Biochemist: The target is a DUF3077 domain-containing protein, possibly just one domain of it: MFEKRSQPPSTFEVAATMAAIESLHGTLSMARALVVTGRAIDLAGLDREAARLCAAVACLPGDSGRALLDPLQTLTREVDLLTGCMPRP

The starting binder is a nanobody: EVQLVESGGGLVQAGGSLRLFCAASGFTVSNYLIAWLRQAPGKRREWVALIKGNGGTIYADSVKDRFTISRDNAKNTVSLQMNSLKPEDTAIYFCARLSVRVSHLWGQGTQVTVSS

Predicted starting complex, target first:
Amino acid sequence: MFEKRSQPPSTFEVAATMAAIESLHGTLSMARALVVTGRAIDLAGLDREAARLCAAVACLPGDSGRALLDPLQTLTREVDLLTGCMPRP
Amino acid sequence: EVQLVESGGGLVQAGGSLRLFCAASGFTVSNYLIAWLRQAPGKRREWVALIKGNGGTIYADSVKDRFTISRDNAKNTVSLQMNSLKPEDTAIYFCARLSVRVSHLWGQGTQVTVSS
Repeated sequence: MFEKRSQPPSTFEVAATMAAIESLHGTLSMARALVVTGRAIDLAGLDREAARLCAAVACLPGDSGRALLDPLQTLTREVDLLTGCMPRP
Repeated sequence: EVQLVESGGGLVQAGGSLRLFCAASGFTVSNYLIAWLRQAPGKRREWVALIKGNGGTIYADSVKDRFTISRDNAKNTVSLQMNSLKPEDTAIYFCARLSVRVSHLWGQGTQVTVSS
């Protein structure tokens, strides 16, 4: 029996990048719940991490980052909305 | 009409310094996430420095404390000051406007060569 193994370039990096996007989504869900209750949140850190992830996706070769664009767009939209809800001092 | 043009690359000895410039036309750099990325021969492209619209900066660990990204809004340029250069910094350096809403915009790149 012949088992076909997939060995696409940057499979590890794509998976790690997706995990980071998912982790930040989880952090944003927590932050949104806290903002709704009136708690102060460090939004600059969240914005910084979103920017870093945009750059990381741009570094993935060829089309390997294409599956990450929709989750990333959702993430950046959530960060923009959250920062718009909390006025800066 | 929308473009990025890098300049300032060249040959420099290890321990030296070099300043790269990225000139933007057709859009305002302060409205976007602008990045410097690099790619050495046979290596994967990597980001090295980012500047956000609000002026916040982010650096890769490999260049932290040696490289400084800055923006001149009057000239609509972003620059990268590179100090304490090492042979492993040898690469083509690209300026990019990163966005998930529109296509990324890339410059043509400028070669930086650090000799030992």

Where does it sit?

Structural biologist: Mainly along the target's helical stretch from D47 to C59, numbering each chain sequentially rather than by an antibody scheme. Binder L33, W47, L50 and L98 cover the small target residues A51, A55 and A58 between them, while binder K52 and R44 form salt bridges with target D47 and E13. All structures and outcomes here are predicted by a model, with no binding measured.

Biochemist: What does L50->F/N54->R/L98->P/R101->H do in the first round?

Structural biologist: L50 rests on target A51 and A55, and L98 on A55 and A58; N54 only grazes target D47, and R101 grazes Q73. The predicted loss is large, with no reliable docking. Extra bulk at 50 or a backbone-constraining proline at 98 could disturb the fit against the helix.

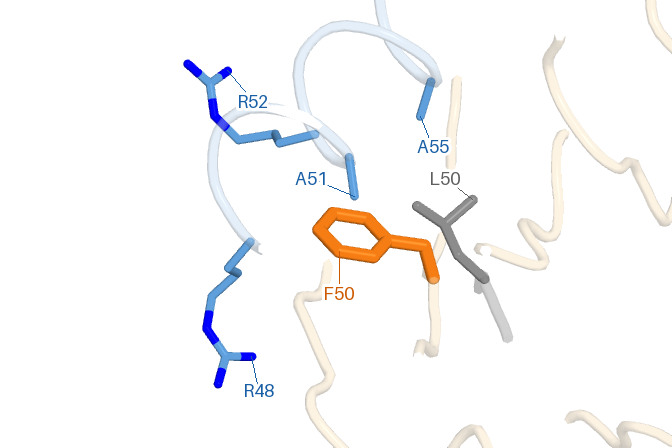
L50->F beside target A51 and A55, with the old side chain gray, the new one orange and target residues blue. Each close-up shows one of several predicted models, with close polar atoms joined by dashes; a bond that most other predictions lack is treated as absent in the text.

Biochemist: And V100->Q/R101->K, in CDR3?

Structural biologist: V100 lies against target L72 and Q73, where R101 makes its faint contact. The pair is predicted to be harmless, so the start remains the current lead. Glutamine keeps valine's contacts and reaches target T76, while lysine brushes L69 and Q73. This edge seems to accept a polar side chain.

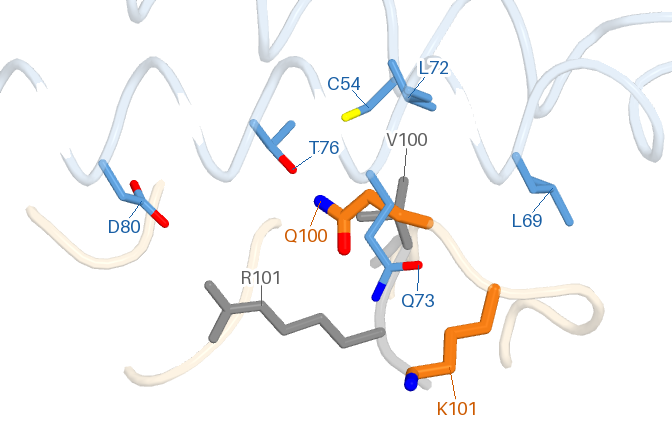
V100->Q/R101->K near target L69, L72, Q73 and T76.

Biochemist: How about L50->D/K52->H/I58->H/V100->I?

Structural biologist: Besides L50 and V100, this replaces K52, which pairs with target D47 and touches A51, and I58, which leans on target R48. The modelled interaction gets much weaker, and the binder has no clear position. Burying aspartate against alanines is probably costly, and mostly neutral histidine is a poor salt-bridge partner.

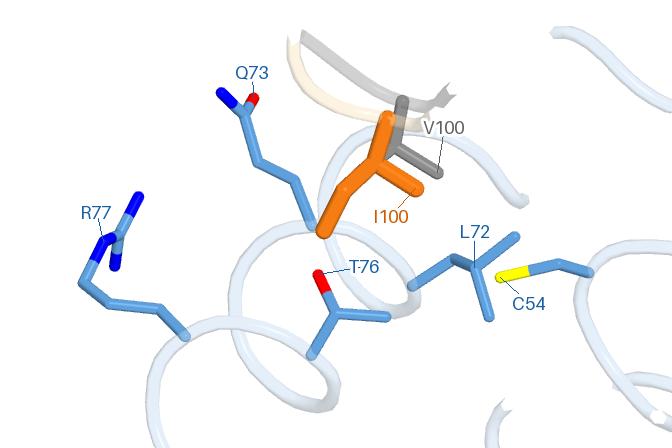
V100->I near target L72, Q73 and T76, with the designs superimposed.

Biochemist: What happens with K52->R/L98->Y?

Structural biologist: K52 supplies the charge facing target D47, and L98 covers A55 and A58. The calculation strongly disfavors the pair and finds no dependable arrangement. Arginine keeps the charge, so tyrosine crowding the helix is plausible, though neither mutation is isolated.

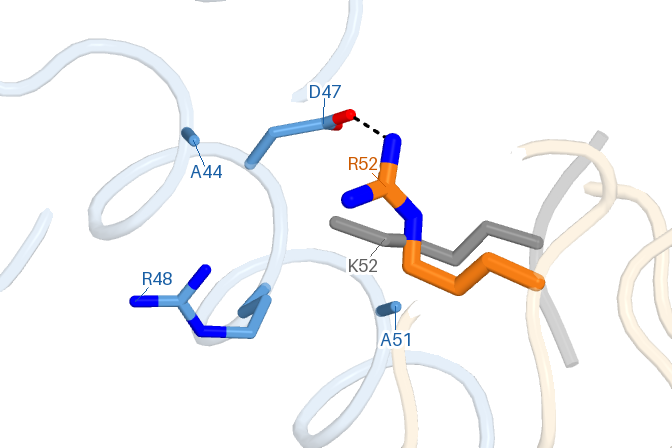
K52->R beside target D47, R48 and A51.

Biochemist: And L33->F/L98->M?

Structural biologist: L33, in CDR1, touches target A51, just along the helix from L98's contacts. This is expected to be a much weaker binder, with no trustworthy placement. Both replacements are hydrophobic, which suggests that shape matters too against these alanines.

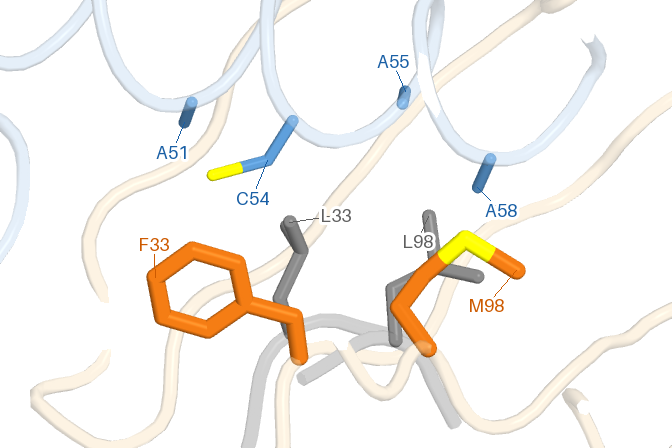
L33->F/L98->M against target A51, C54, A55 and A58.

Biochemist: What about I58->A/R101->T?

Structural biologist: I58 rests on target R48, and R101 skims Q73. The modelled interaction is essentially unchanged, and the current lead stays. The new alanine just reaches target R52, and threonine settles against Q73. Binder L37 gains target C59, and binder Y59 makes a backbone hydrogen bond with target R52, while L50 loses A55. Those shifts may cancel out.

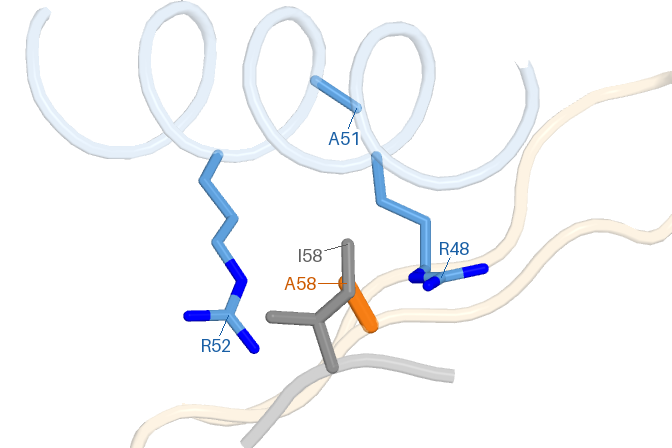
I58->A near target R48, A51 and R52.

Biochemist: Next is L50->I/K52->H/I58->Y/H104->W.

Structural biologist: The CDR2 residues contact target D47, R48, A51 and A55, and H104 sits on target A58. The set is predicted to be very harmful, leaving the docking uncertain. Losing lysine's charge while adding bulky rings could be responsible, but the effects cannot be separated.

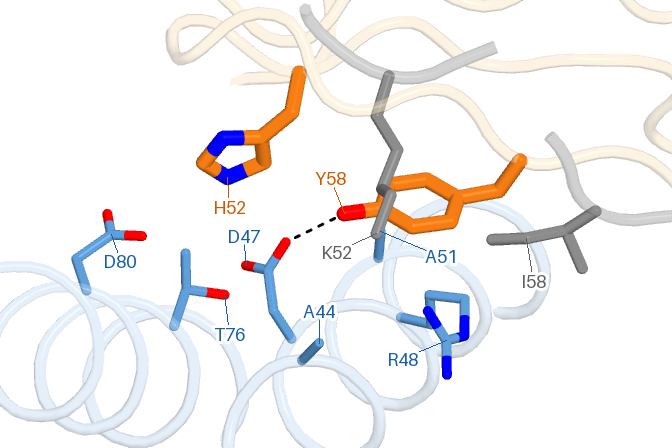
K52->H/I58->Y near target D47, R48 and A51.

Biochemist: And L50->I/I58->F/L98->W/R101->K?

Structural biologist: The leucines flank target A55, I58 meets R48, and R101 is peripheral. There is a large predicted loss, with no convincing complex. Lysine at 101 was tolerated earlier, so suspicion falls on the others, perhaps tryptophan in leucine's space.

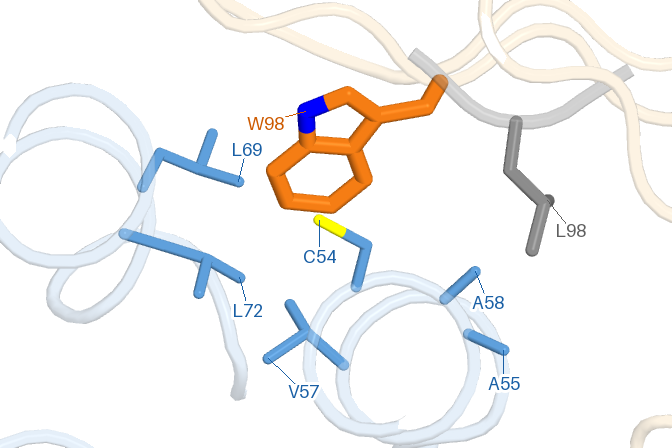
L98->W beside target C54, A55 and A58.

Biochemist: What does K52->Y/G56->V/V100->T/H104->F do?

Structural biologist: K52 has its salt bridge with target D47, G56 has no lasting contact, V100 meets L72 and Q73, and H104 touches A58. The modelled interaction gets stronger, and this becomes the current lead.

Y52 hydrogen-bonds to target D47 and the R48 backbone, and lies against D47, A51 and P87. V56 reaches target R48, F104 spreads over V57, A58 and L69, and T100 only brushes Q73. Binder L33 and L98 also gain target C54, and I58 gains target R52, which W47 loses. Broader nonpolar coverage probably outweighs the lost salt bridge, although no single mutation can take the credit.

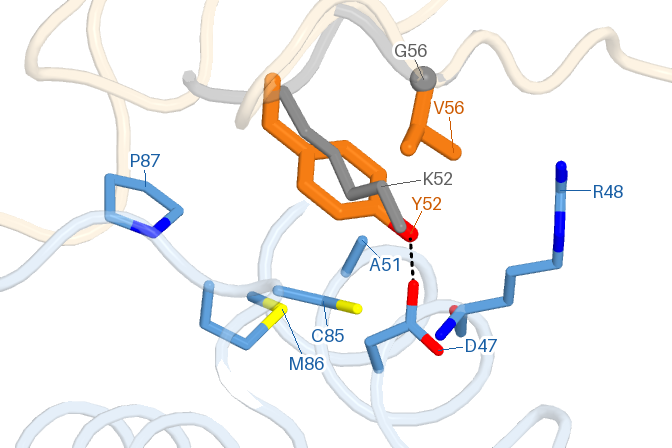
K52->Y/G56->V near target D47, R48, A51 and P87, with the designs superimposed.

Biochemist: From there, what about L33->P/L50->K/Y52->R/R101->L?

Structural biologist: L33 and L50 cover target A51, C54 and A55, Y52 bridges D47 and P87, and R101 now touches target P89 and hydrogen-bonds to its backbone. The variant is heavily disfavored by the calculation and cannot be placed reliably. Proline may distort the strand, and lysine would bring charge onto a nonpolar patch.

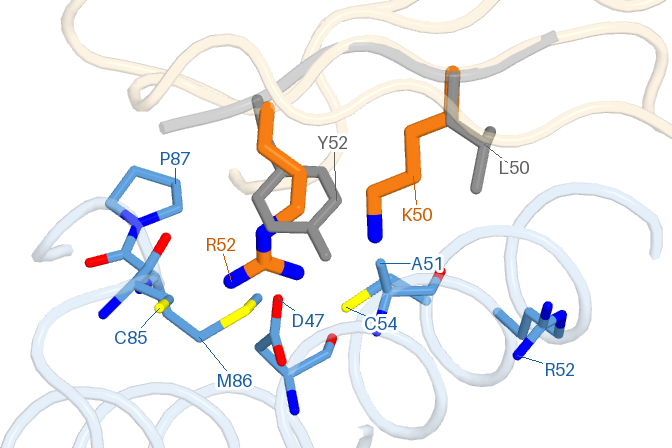
L50->K/Y52->R near target D47, A51 and P87, with the designs superimposed.

Biochemist: And I58->P/F104->Y?

Structural biologist: I58 lies on target R48 and R52, and F104 on V57, A58 and L69. A much weaker binder is expected, with no settled orientation. Proline removes a backbone hydrogen-bond donor, while tyrosine brings a hydroxyl to a greasy surface; either might be responsible.

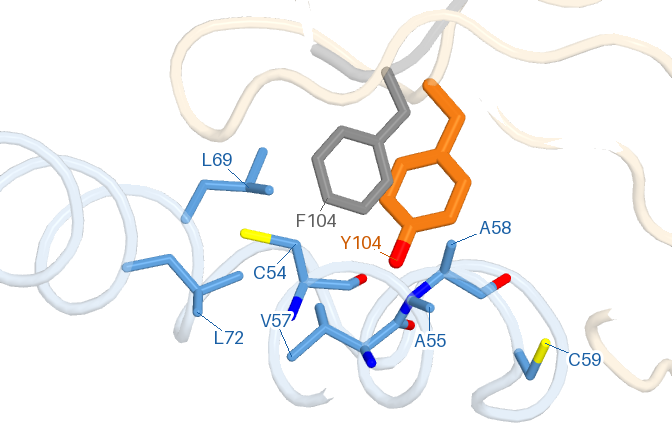
F104->Y near target V57, A58 and L69, with the designs superimposed.

Biochemist: How does R101->E/S103->G fare?

Structural biologist: R101 hydrogen-bonds to the backbone of target P89, and S103 to target R66. The result is a predicted gain, so both mutations enter the current lead. E101 still touches P89 without the hydrogen bond, G103 has no persistent contact, and binder L37 picks up target A58. The contacts don't readily explain this; glycine may let the loop relax.

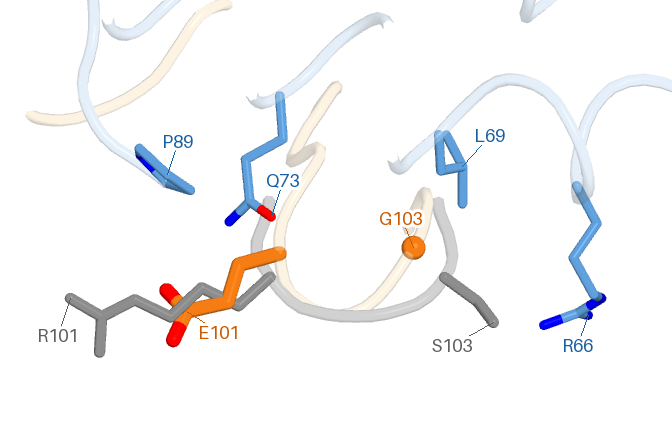
R101->E/S103->G near target R66 and P89.

Biochemist: Then E101->L/F104->L?

Structural biologist: E101 rests on target P89, and F104 covers the V57, A58 and L69 patch. The modelled interaction gets far weaker, and no credible docking emerges. Leucine may be too small to replace the ring, though this round alone cannot assign the blame.

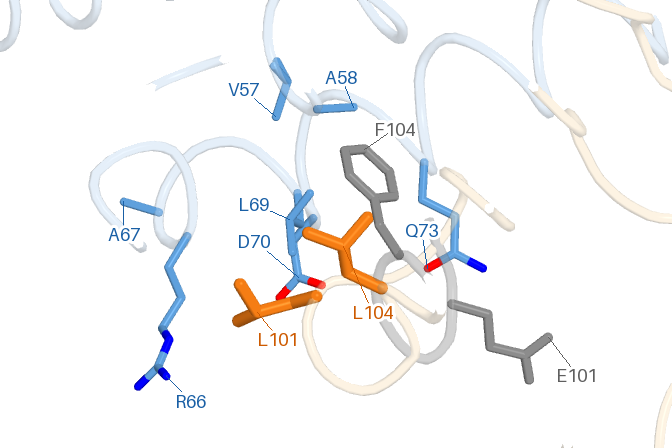
E101->L/F104->L near target V57, A58, L69 and Q73.

Biochemist: And N31->Y/E101->L?

Structural biologist: N31 shares a backbone-to-backbone hydrogen bond with target R88, next to E101's partner P89. This pair is predicted to be helpful and becomes the current lead. Y31 keeps that bond and also lies against R88, while L101 touches P89 and bonds with it backbone to backbone. Together they probably hold the target's C-terminal tail better. Since L101 is accepted here, F104->L looks like the previous round's problem.

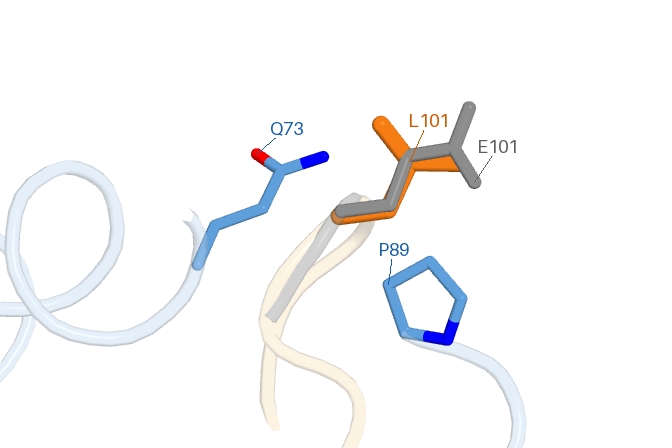
E101->L near target Q73 and P89.

Biochemist: What about Y31->F/Y52->R?

Structural biologist: Y31 holds target R88, and Y52 contacts D47, R48, A51 and P87. The predicted loss is large. The new arginine touches target A51 and forms salt bridges with D47 and D80, and binder T100 gains a hydrogen bond to T76. But F31 hardly reaches R88, and binder Y32, L33 and S99 lose their contacts with target R88, P87 and P89, respectively. The salt bridges apparently cannot make up for releasing the tail.

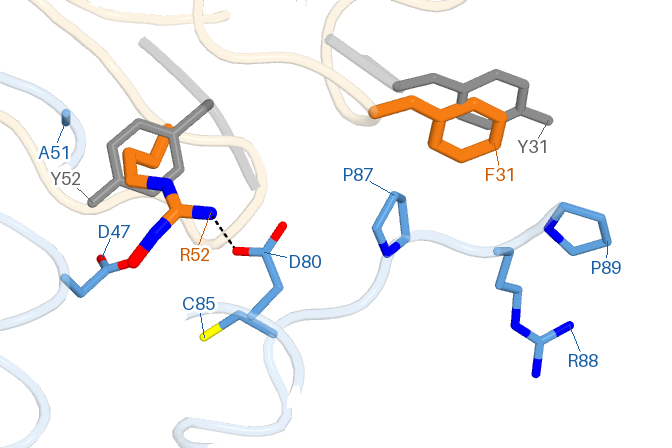
Y31->F/Y52->R near target D47, D80, P87 and R88.

Biochemist: And Y31->D/Y52->R?

Structural biologist: The same tyrosines are replaced, facing target R88 and the D47 region. This is expected to be a weaker binder than the current lead, though the drop is smaller. Arginine again pairs with target D47 and D80, D31 makes no stable contact, and L33 and S99 again lose the tail. The shared losses suggest that Y52 helps position it. Why aspartate fares better than phenylalanine is unclear, although binder Y32 keeps R88 here.

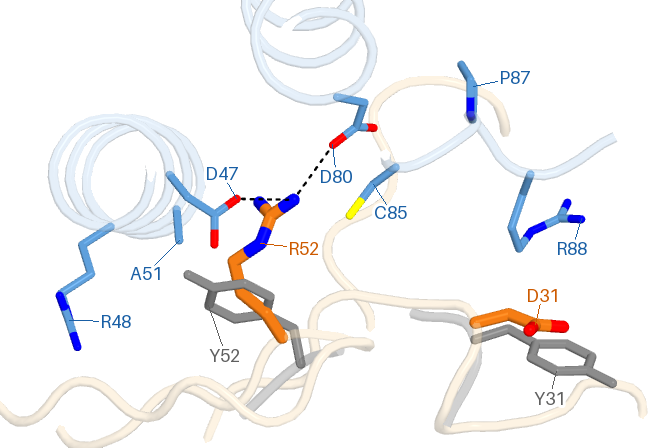
Y31->D/Y52->R near target D47, D80, P87 and R88.

Biochemist: What does L33->K/F104->L do?

Structural biologist: L33 touches target A51, C54 and P87, and F104 touches V57, A58 and L69. The calculation strongly disfavors this, giving no well-defined complex. A charge between helix and tail is probably unwelcome, and leucine at 104 is already suspect.

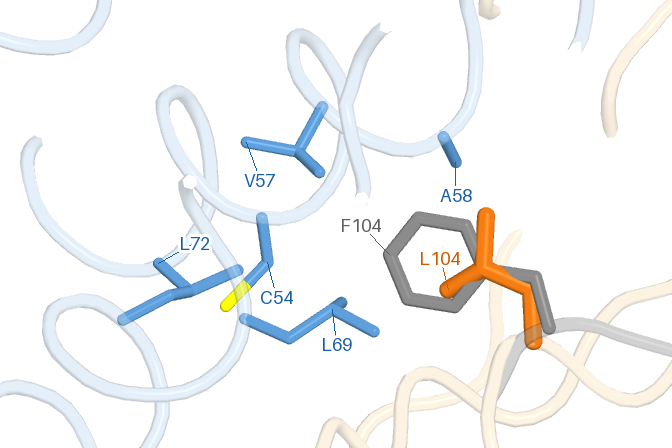
F104->L against target V57, A58 and L69.

Biochemist: And Y32->I/T57->K/T100->V/F104->V?

Structural biologist: Y32 leans on target R88, and T57 makes a backbone hydrogen bond with R48. T100 now touches L72 and Q73 and bonds to P89 backbone to backbone, while F104 covers its hydrophobic patch. These mutations are predicted to be very harmful, and the binder's placement becomes doubtful. Replacing both rings with smaller side chains may remove too much packing.

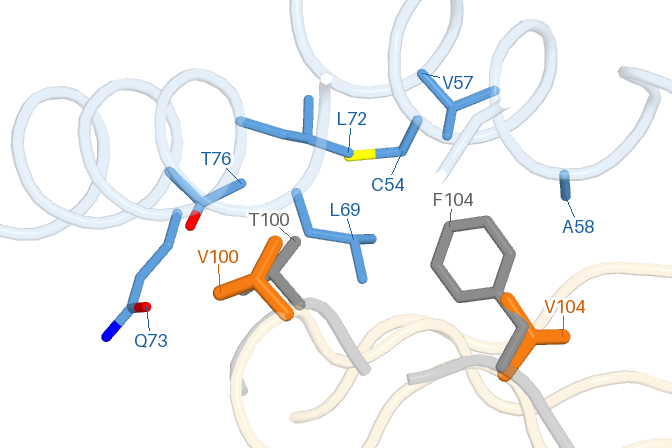
T100->V/F104->V near target V57, A58, L69, L72 and Q73.

Biochemist: Which design comes out best overall?

Structural biologist: The one carrying N31->Y/K52->Y/G56->V/V100->T/R101->L/S103->G/H104->F. It is expected to be a much stronger binder than the start, and its interface is modelled with confidence.

Its sequence is: EVQLVESGGGLVQAGGSLRLFCAASGFTVSYYLIAWLRQAPGKRREWVALIYGNGVTIYADSVKDRFTISRDNAKNTVSLQMNSLKPEDTAIYFCARLSTLVGFLWGQGTQVTVSS

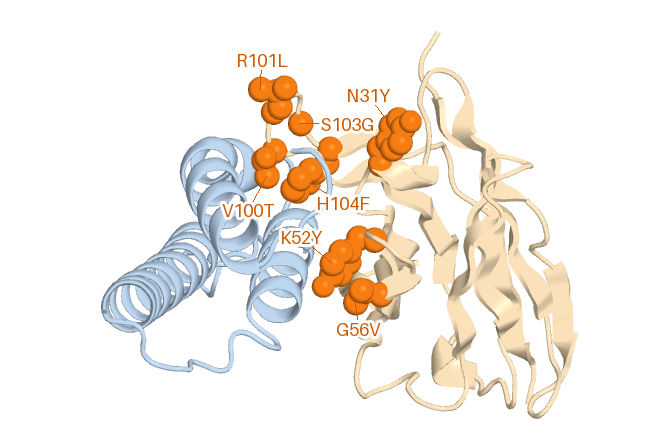
The final complex, with the target pale blue, the binder pale orange and side chains that differ from the start as orange spheres.

Biochemist: So what does this target want from a binder?

Structural biologist: The predictions favor a close nonpolar fit over target A51, C54, A55 and A58, supplied by binder L33, L50 and L98, with W47 alongside. They favor phenylalanine at 104 for target V57, A58 and L69, and tyrosine at 52 to hydrogen-bond with D47 while touching P87. Binder V56 and I58 cover target R48, and framework R44 keeps its salt bridge with E13.

They also favor holding the target's tail, with binder Y31 and Y32 against R88 and positions 99 to 101 hydrogen-bonding to the P89 backbone. Position 101 accepts varied side chains, with leucine in the best design.

Variants that replace the central leucines, shrink F104, put proline in the interface or trade Y52 for arginine are all disfavored. Those mutations always came with others, so each warning is an inference, but the pattern favors matching shape and nonpolar coverage over adding salt bridges.